Antibody Fv variants against the bacterial UPF0102 protein HNR45_000256

The target is HNR45_000256, a bacterial protein of the UPF0102 family. The site spans one face of a helix, two strands joined by a short turn, and a neighboring loop. No binding measurements enter this account; structures and outcomes alike are predicted.

Target sequence: MSRHNDLGAEGEALAASYLETQGYCIQARNFRSGKGEIDIIASDGDTIVFVEVKTRSTARFGLPREAVTPFKQNMLRKTAMAYLVQLSKEIPCRFDVVEIQIHANGTYQLNQLKNAF

Starting Fv: VH: QVQLVQSGAEVKKPGSSVKVSCKASGYGFDFSVFSWVRQAPGQGLEYLGYIVPIIDKTNYNEKFKGRVTITADKSTSTAYMELSSLRSEDTAVYYCARFLSQVQPGKPENVWGQGTMVTVSS VL: DVVMTQSPLSLPVTLGQPASISCRSSQSLQDDDGDNYLNWFQQRPGQSPRRLIYKASNRASGVPDRFSGSGSGTDFTLKISRVEAEDVGVYYCMQLVSLPLTFGQGTKLEIK

Numbering is sequential along each chain rather than by an antibody scheme. Binder residues are marked VH or VL, and unmarked residues belong to the target. At the start, CDR-H3 pairs with the backbone of target Tyr108 and Leu110, CDR-H1 and CDR-H2 cover the helix and the turn around Gly106, and VL reaches from that turn to Arg56 and Phe61.

Step 1 is VH p.Val33Thr/p.Ile54Leu, and with these substitutions the binder is predicted to bind more strongly. VH Thr33 keeps valine's branched shape and its packing on Gly106, gives up packing on Thr107, and adds a hydrogen bond to the Gly106 backbone. VH Leu54 rests on Ser17 as isoleucine does. The new bond is a plausible contributor, although neither change is tested alone. Both go forward as the current lead.

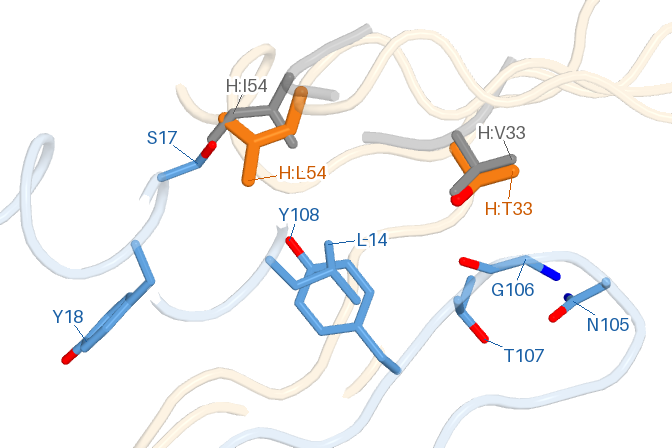
VH p.Val33Thr/p.Ile54Leu near Ser17, Gly106 and Thr107, with old side chains gray, new ones orange and target residues blue. Each close-up shows one of several predicted models, with close polar atoms joined by dashes; the text goes by what most predictions agree on, which may be fewer bonds.

If VH p.Gln104Tyr/VL p.Val97Trp is made in step 2, the binder is expected to bind about equally well. VH Tyr104 retains the backbone pairing with Leu110 but loses glutamine's packing and hydrogen bond at Gln112. In CDR-L3, VL Trp97 lies against Thr58 and Ala59 instead of Phe61, and contacts with Ala104 and Gln109 appear elsewhere. Gains and losses may cancel, and the current lead stays.

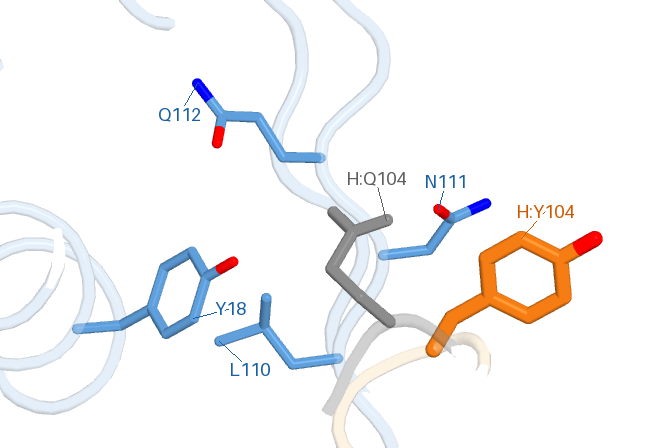
VH p.Gln104Tyr beside target Leu110, Asn111 and Gln112.

In step 3, the model says VH p.Pro105Gly greatly strengthens the interface. Proline at this CDR-H3 position has no stable target contact, and glycine only grazes Asn111, so contacts do not explain the gain. Removing proline's rigid ring may let the preceding residues settle better along the target strand. The substitution joins the current lead.

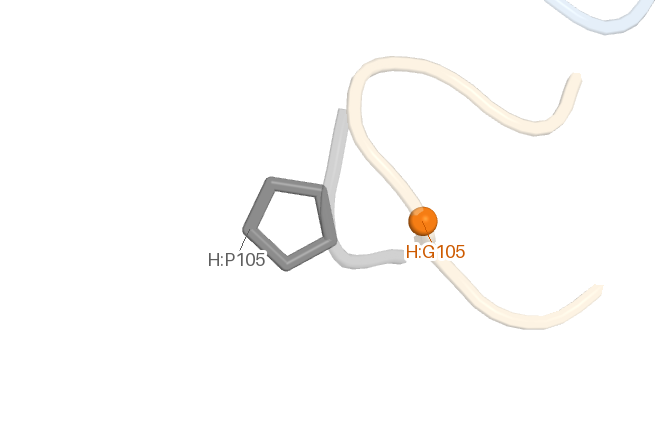
VH p.Pro105Gly, with no target residue near enough to draw.

VL p.Val97Phe, step 4, appears to have little effect on predicted binding. Valine skims Ala59 and Ala104, and the larger ring likewise only skims Thr58 and Ala104. VH Tyr50 and VL Leu99 pick up contacts with Ala104 without evident benefit, and the current lead is unchanged.

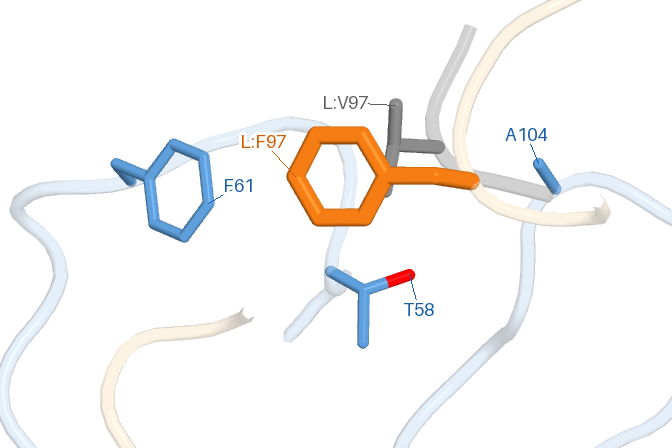
VL p.Val97Phe near target Thr58, Phe61 and Ala104.

Step 5, VH p.Ile55Leu/VL p.Leu101Pro, probably impairs binding severely, according to the model. VH Leu55 still covers Glu10, Ala13 and Leu14, VL Pro101 still meets Ala104 and Asn105, and VL Leu96 even gains hydrogen bonds. The contacts leave the loss unexplained, though altered branching against the helix or a constrained CDR-L3 could be responsible. Neither substitution is kept.

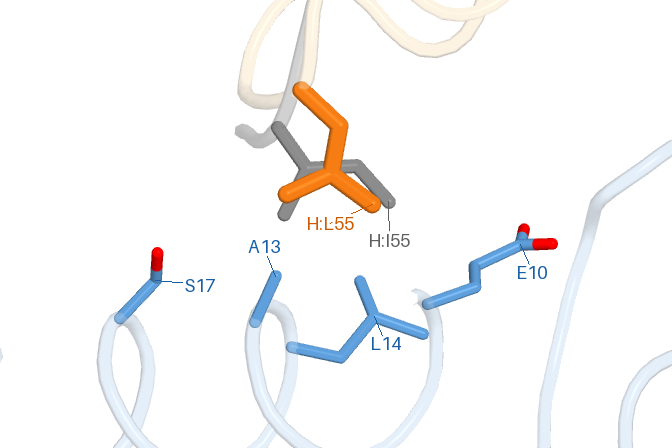
VH p.Ile55Leu against target Glu10, Ala13 and Leu14.

If the binder takes VH p.Tyr50Arg/VL p.Ser28Thr in step 6, it is predicted to bind far less strongly. VH Arg50 lies on Asn105 and Gly106 as tyrosine does, but the Fv shifts on the target. VL position 28 makes no lasting contact in either form. A flexible, charged chain may support this turn less well than a flat ring. The pair is dropped.

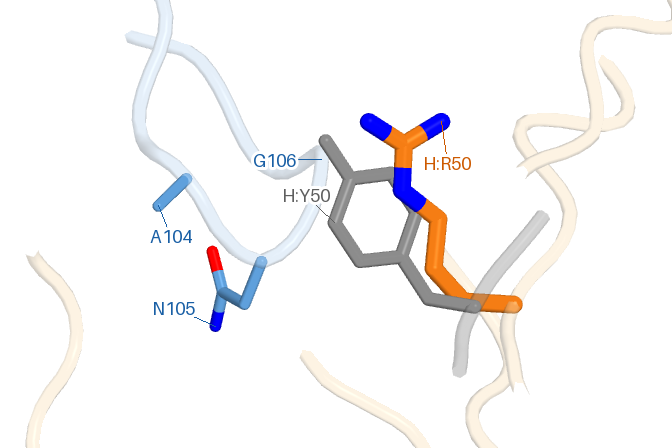
VH p.Tyr50Arg at target Ala104, Asn105 and Gly106.

If VH p.Phe31Thr/p.Tyr50Arg/p.Gly105Ala is made in step 7, binding is expected to be much worse. The Fv adopts a different pose: VH position 31 leaves Tyr18 and Thr21 for Arg77 and Met81, VH Arg50 leaves the turn and brushes Val85 and Ser88, and VH Ala105 has no steady partner. Losing two aromatic side chains may undermine the original pose, but the blame cannot be divided. The current lead stands.

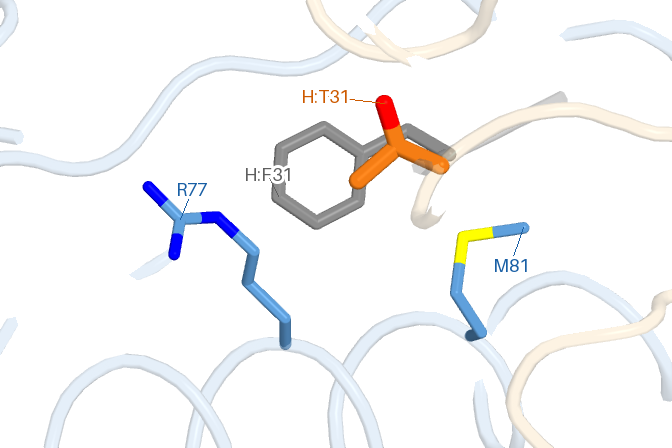
VH p.Phe31Thr near target Arg77 and Met81, with the old binder laid onto the new pose.

For step 8, the model says VH p.Phe31Arg/p.Ser101Met sharply weakens the interface. VH Arg31 trades the ring's packing on Tyr18 and Thr21 for a hydrogen bond from its backbone to Tyr108. VH Met101 reaches Tyr18 and Leu110 but lacks serine's bond to the Tyr108 backbone. VH Ile55 also loses Ala13 and Leu14, suggesting a loosened hold on the helix. Neither change goes forward.

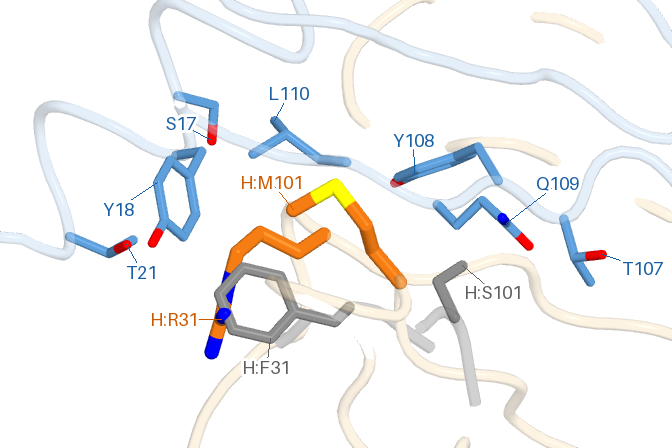
VH p.Phe31Arg/p.Ser101Met among target Tyr18, Thr21, Tyr108 and Leu110.

VH p.Gln102Phe/VL p.Leu29Met, step 9, appears to reduce predicted binding greatly. In the current lead, VH Gln102 pairs with the backbone of Tyr108 and Leu110 and lies against Gln109, while VL Leu29 has no regular target contact. The variant cannot be placed reliably, so its contacts are unknown. A bulky ring might disturb the strand pairing, and the variant is set aside.

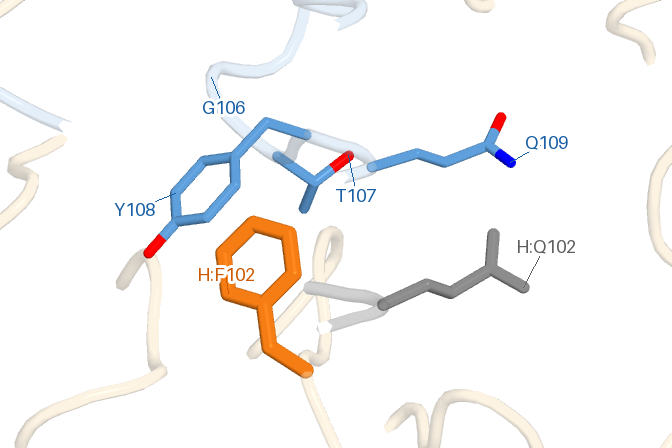
VH p.Gln102Phe laid onto the earlier design's pose, near target Thr107, Tyr108 and Gln109.

Step 10, VH p.Phe31Pro/VH p.Leu54His/VL p.Val97Ile, probably impairs binding heavily, as modelled. VH Pro31 loses the packing on Tyr18 and Thr21 and hardly reaches Tyr108. VH His54 exchanges packing on Ser17 for a hydrogen bond to Tyr108, while VL Ile97 remains peripheral. As in step 8, a new polar bond seems poor compensation for lost helix packing. None is retained.

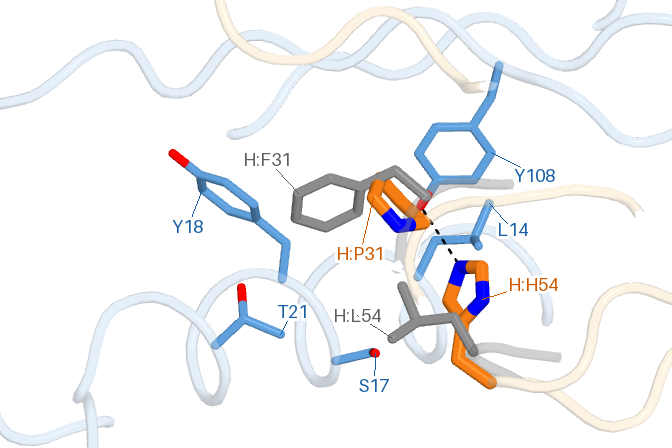
VH p.Phe31Pro/p.Leu54His near target Ser17, Tyr18, Thr21 and Tyr108.

If the binder carries VL p.Gln30Tyr, step 11, it is predicted to bind about as strongly. Neither side chain engages the target steadily. Nearby, the salt bridge to Arg56 passes from VL Asp33 to VL Asp31, and VL Asp33 bonds to Gln101, so CDR-L1 appears able to meet that charge in either way. The current lead remains.

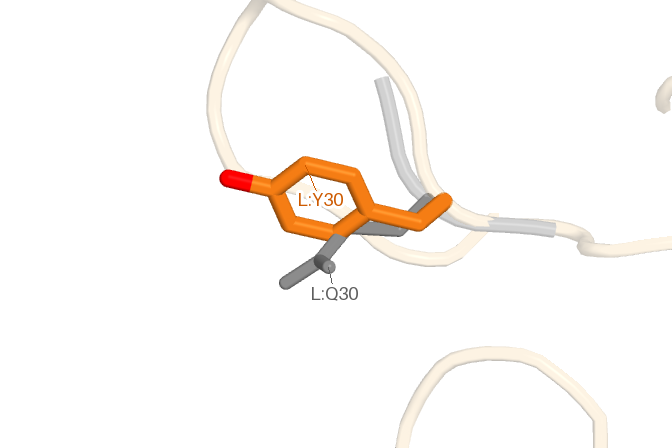
VL p.Gln30Tyr, with no target residue within drawing range.

If VL p.Leu29Val/p.Lys55His is made in step 12, the binder is expected to bind roughly as well. VL position 29 stays out of steady contact, and VL His55 gives up only lysine's faint touch on Gln109. VH Thr33 adds a bond to the Thr107 backbone. These substitutions seem tolerated because little contact is at stake, but they are not adopted.

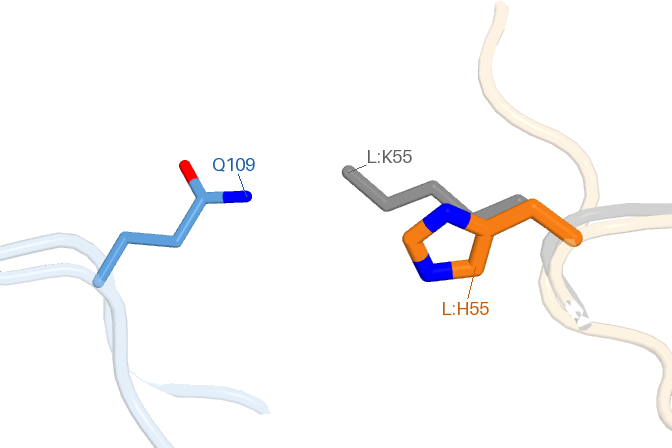
VL p.Lys55His near target Gln109.

In step 13, the model says VH p.Tyr50Asn/VL p.Asp31Met/VL p.Tyr37Asn greatly weakens the interface. VH Asn50 bonds to the Asn105 backbone but no longer covers the turn. VL Asn37 loses tyrosine's packing on Thr58 and His103, VL Met31 loses light contacts with Phe61 and Gln101, and the salt bridge from VL Asp33 to Arg56 disappears. Lost aromatic surface and lost charge pairing could both matter. The current lead is kept.

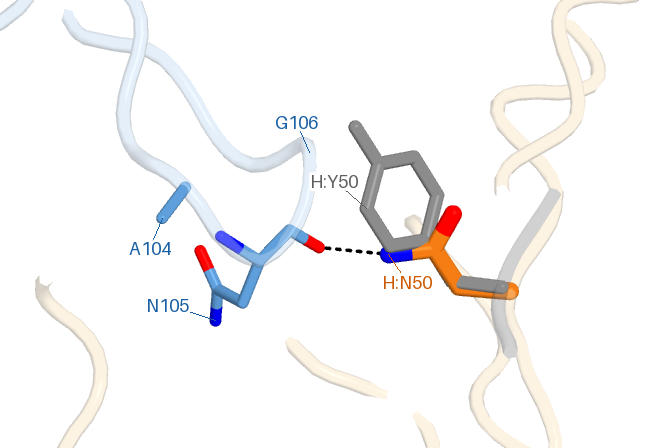
VH p.Tyr50Asn beside target Ala104, Asn105 and Gly106.

VH p.Ile55Tyr/VL p.Val97Phe/VL p.Ser98Thr, step 14, appears to improve predicted binding. VH Tyr55 lets go of Ala13 but keeps packing on Glu10 and Leu14 and adds a hydrogen bond to Glu10. Both VL positions touch the target only lightly. Elsewhere, VH Leu54 reaches Leu14, and VH Thr33 and VH Tyr50 gain bonds to the backbone of Thr107 and Ala104, respectively. Tyrosine's ring and hydroxyl plausibly suit a patch that is partly nonpolar and partly acidic. VL p.Val97Phe alone is neutral in step 4, but the other two are not isolated. All three enter the current lead.

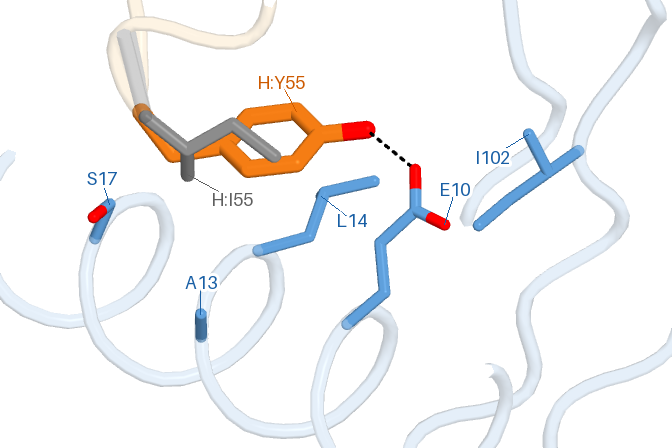
VH p.Ile55Tyr against target Glu10, Ala13 and Leu14.

Step 15, VH p.Phe99Arg/p.Gln102Ser, probably impairs binding, by the model's estimate. VH Arg99 packs more fully on Asn105 and Thr107 than phenylalanine and bonds to the Asn105 backbone, while VH Ser102 preserves the strand pairing. VH Thr33, however, loses its bond to Thr107. That loss, or the cost of burying a charge, may outweigh the added contacts. The pair is not kept.

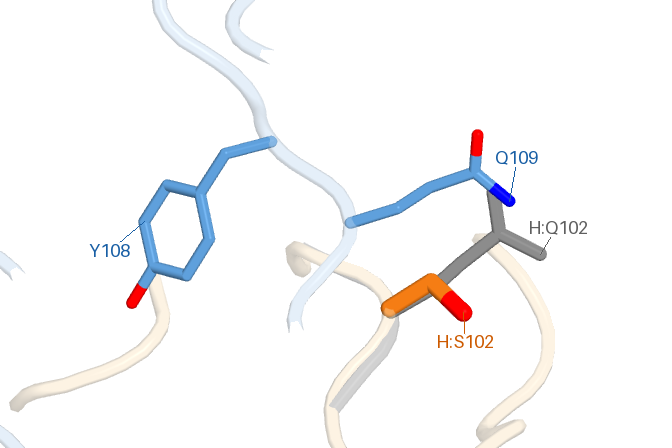
VH p.Gln102Ser alongside target Tyr108 and Gln109.

If the binder receives VH p.Leu54Phe in step 16, it is predicted to bind far less strongly. The ring keeps leucine's contacts with Leu14, Ser17 and Tyr18 and adds Thr21, and VL gains hydrogen bonds to Gln101 and Gln109. These contacts do not account for the drop; the larger, stiffer side chain may fit the helix only with strain. Leucine stays.

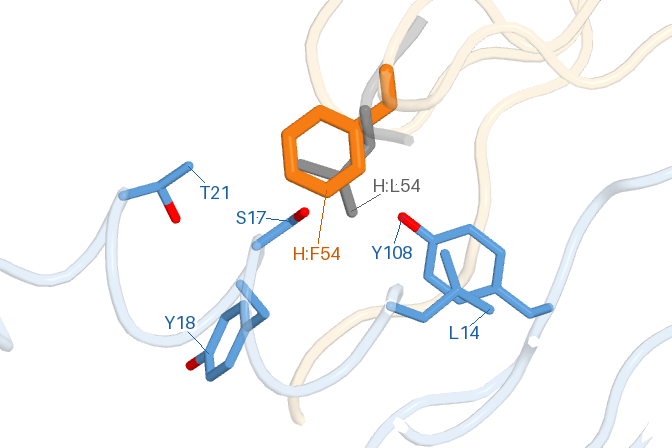
VH p.Leu54Phe among target Leu14, Ser17, Tyr18 and Thr21.

The best design overall is that of step 14, which is predicted to bind far better than the start. It carries VH p.Val33Thr/p.Ile54Leu/p.Ile55Tyr/p.Pro105Gly and VL p.Val97Phe/p.Ser98Thr.

Final Fv: VH: QVQLVQSGAEVKKPGSSVKVSCKASGYGFDFSTFSWVRQAPGQGLEYLGYIVPLYDKTNYNEKFKGRVTITADKSTSTAYMELSSLRSEDTAVYYCARFLSQVQGGKPENVWGQGTMVTVSS VL: DVVMTQSPLSLPVTLGQPASISCRSSQSLQDDDGDNYLNWFQQRPGQSPRRLIYKASNRASGVPDRFSGSGSGTDFTLKISRVEAEDVGVYYCMQLFTLPLTFGQGTKLEIK

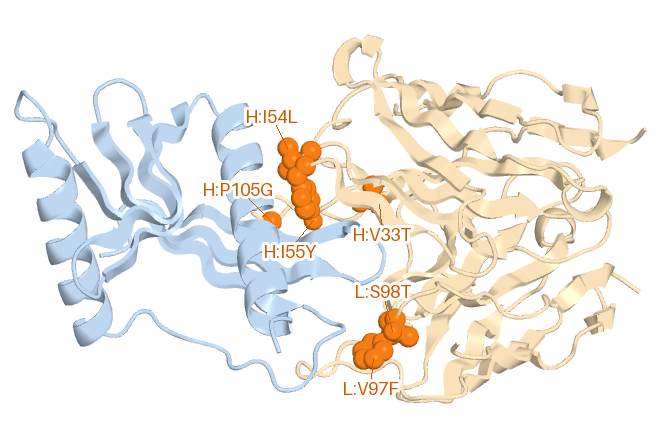
The whole final complex, with the target pale blue, the binder pale orange and side chains that differ from the start as orange spheres.

Against this target, the predictions favor a CDR-H3 that pairs with the backbone from Tyr108 to Gln112 through VH Ser101, VH Gln102 and VH Gln104, followed by a flexible VH Gly105, the one large gain traced to a single substitution. On the helix they favor an aromatic VH Phe31, aliphatic VH Leu54 and VH Val103, and partners for Glu10 in VH Tyr55 and VH Lys57. The turn suits a small hydroxyl side chain at VH Thr33 and a ring at VH Tyr50, while VL Tyr37 covers Thr58 and His103 and an acidic VL Asp33 meets Arg56 and Arg65. VL positions 30, 55 and 97 look more permissive.

The predictions disfavor proline at VH 105 and phenylalanine at VH 54. On the less certain evidence of combined substitutions, they also argue against removing the rings at VH 31, VH 50 and VL 37, or putting bulky nonpolar side chains at VH 101 and VH 102. Extra contacts alone do not ensure better predicted binding.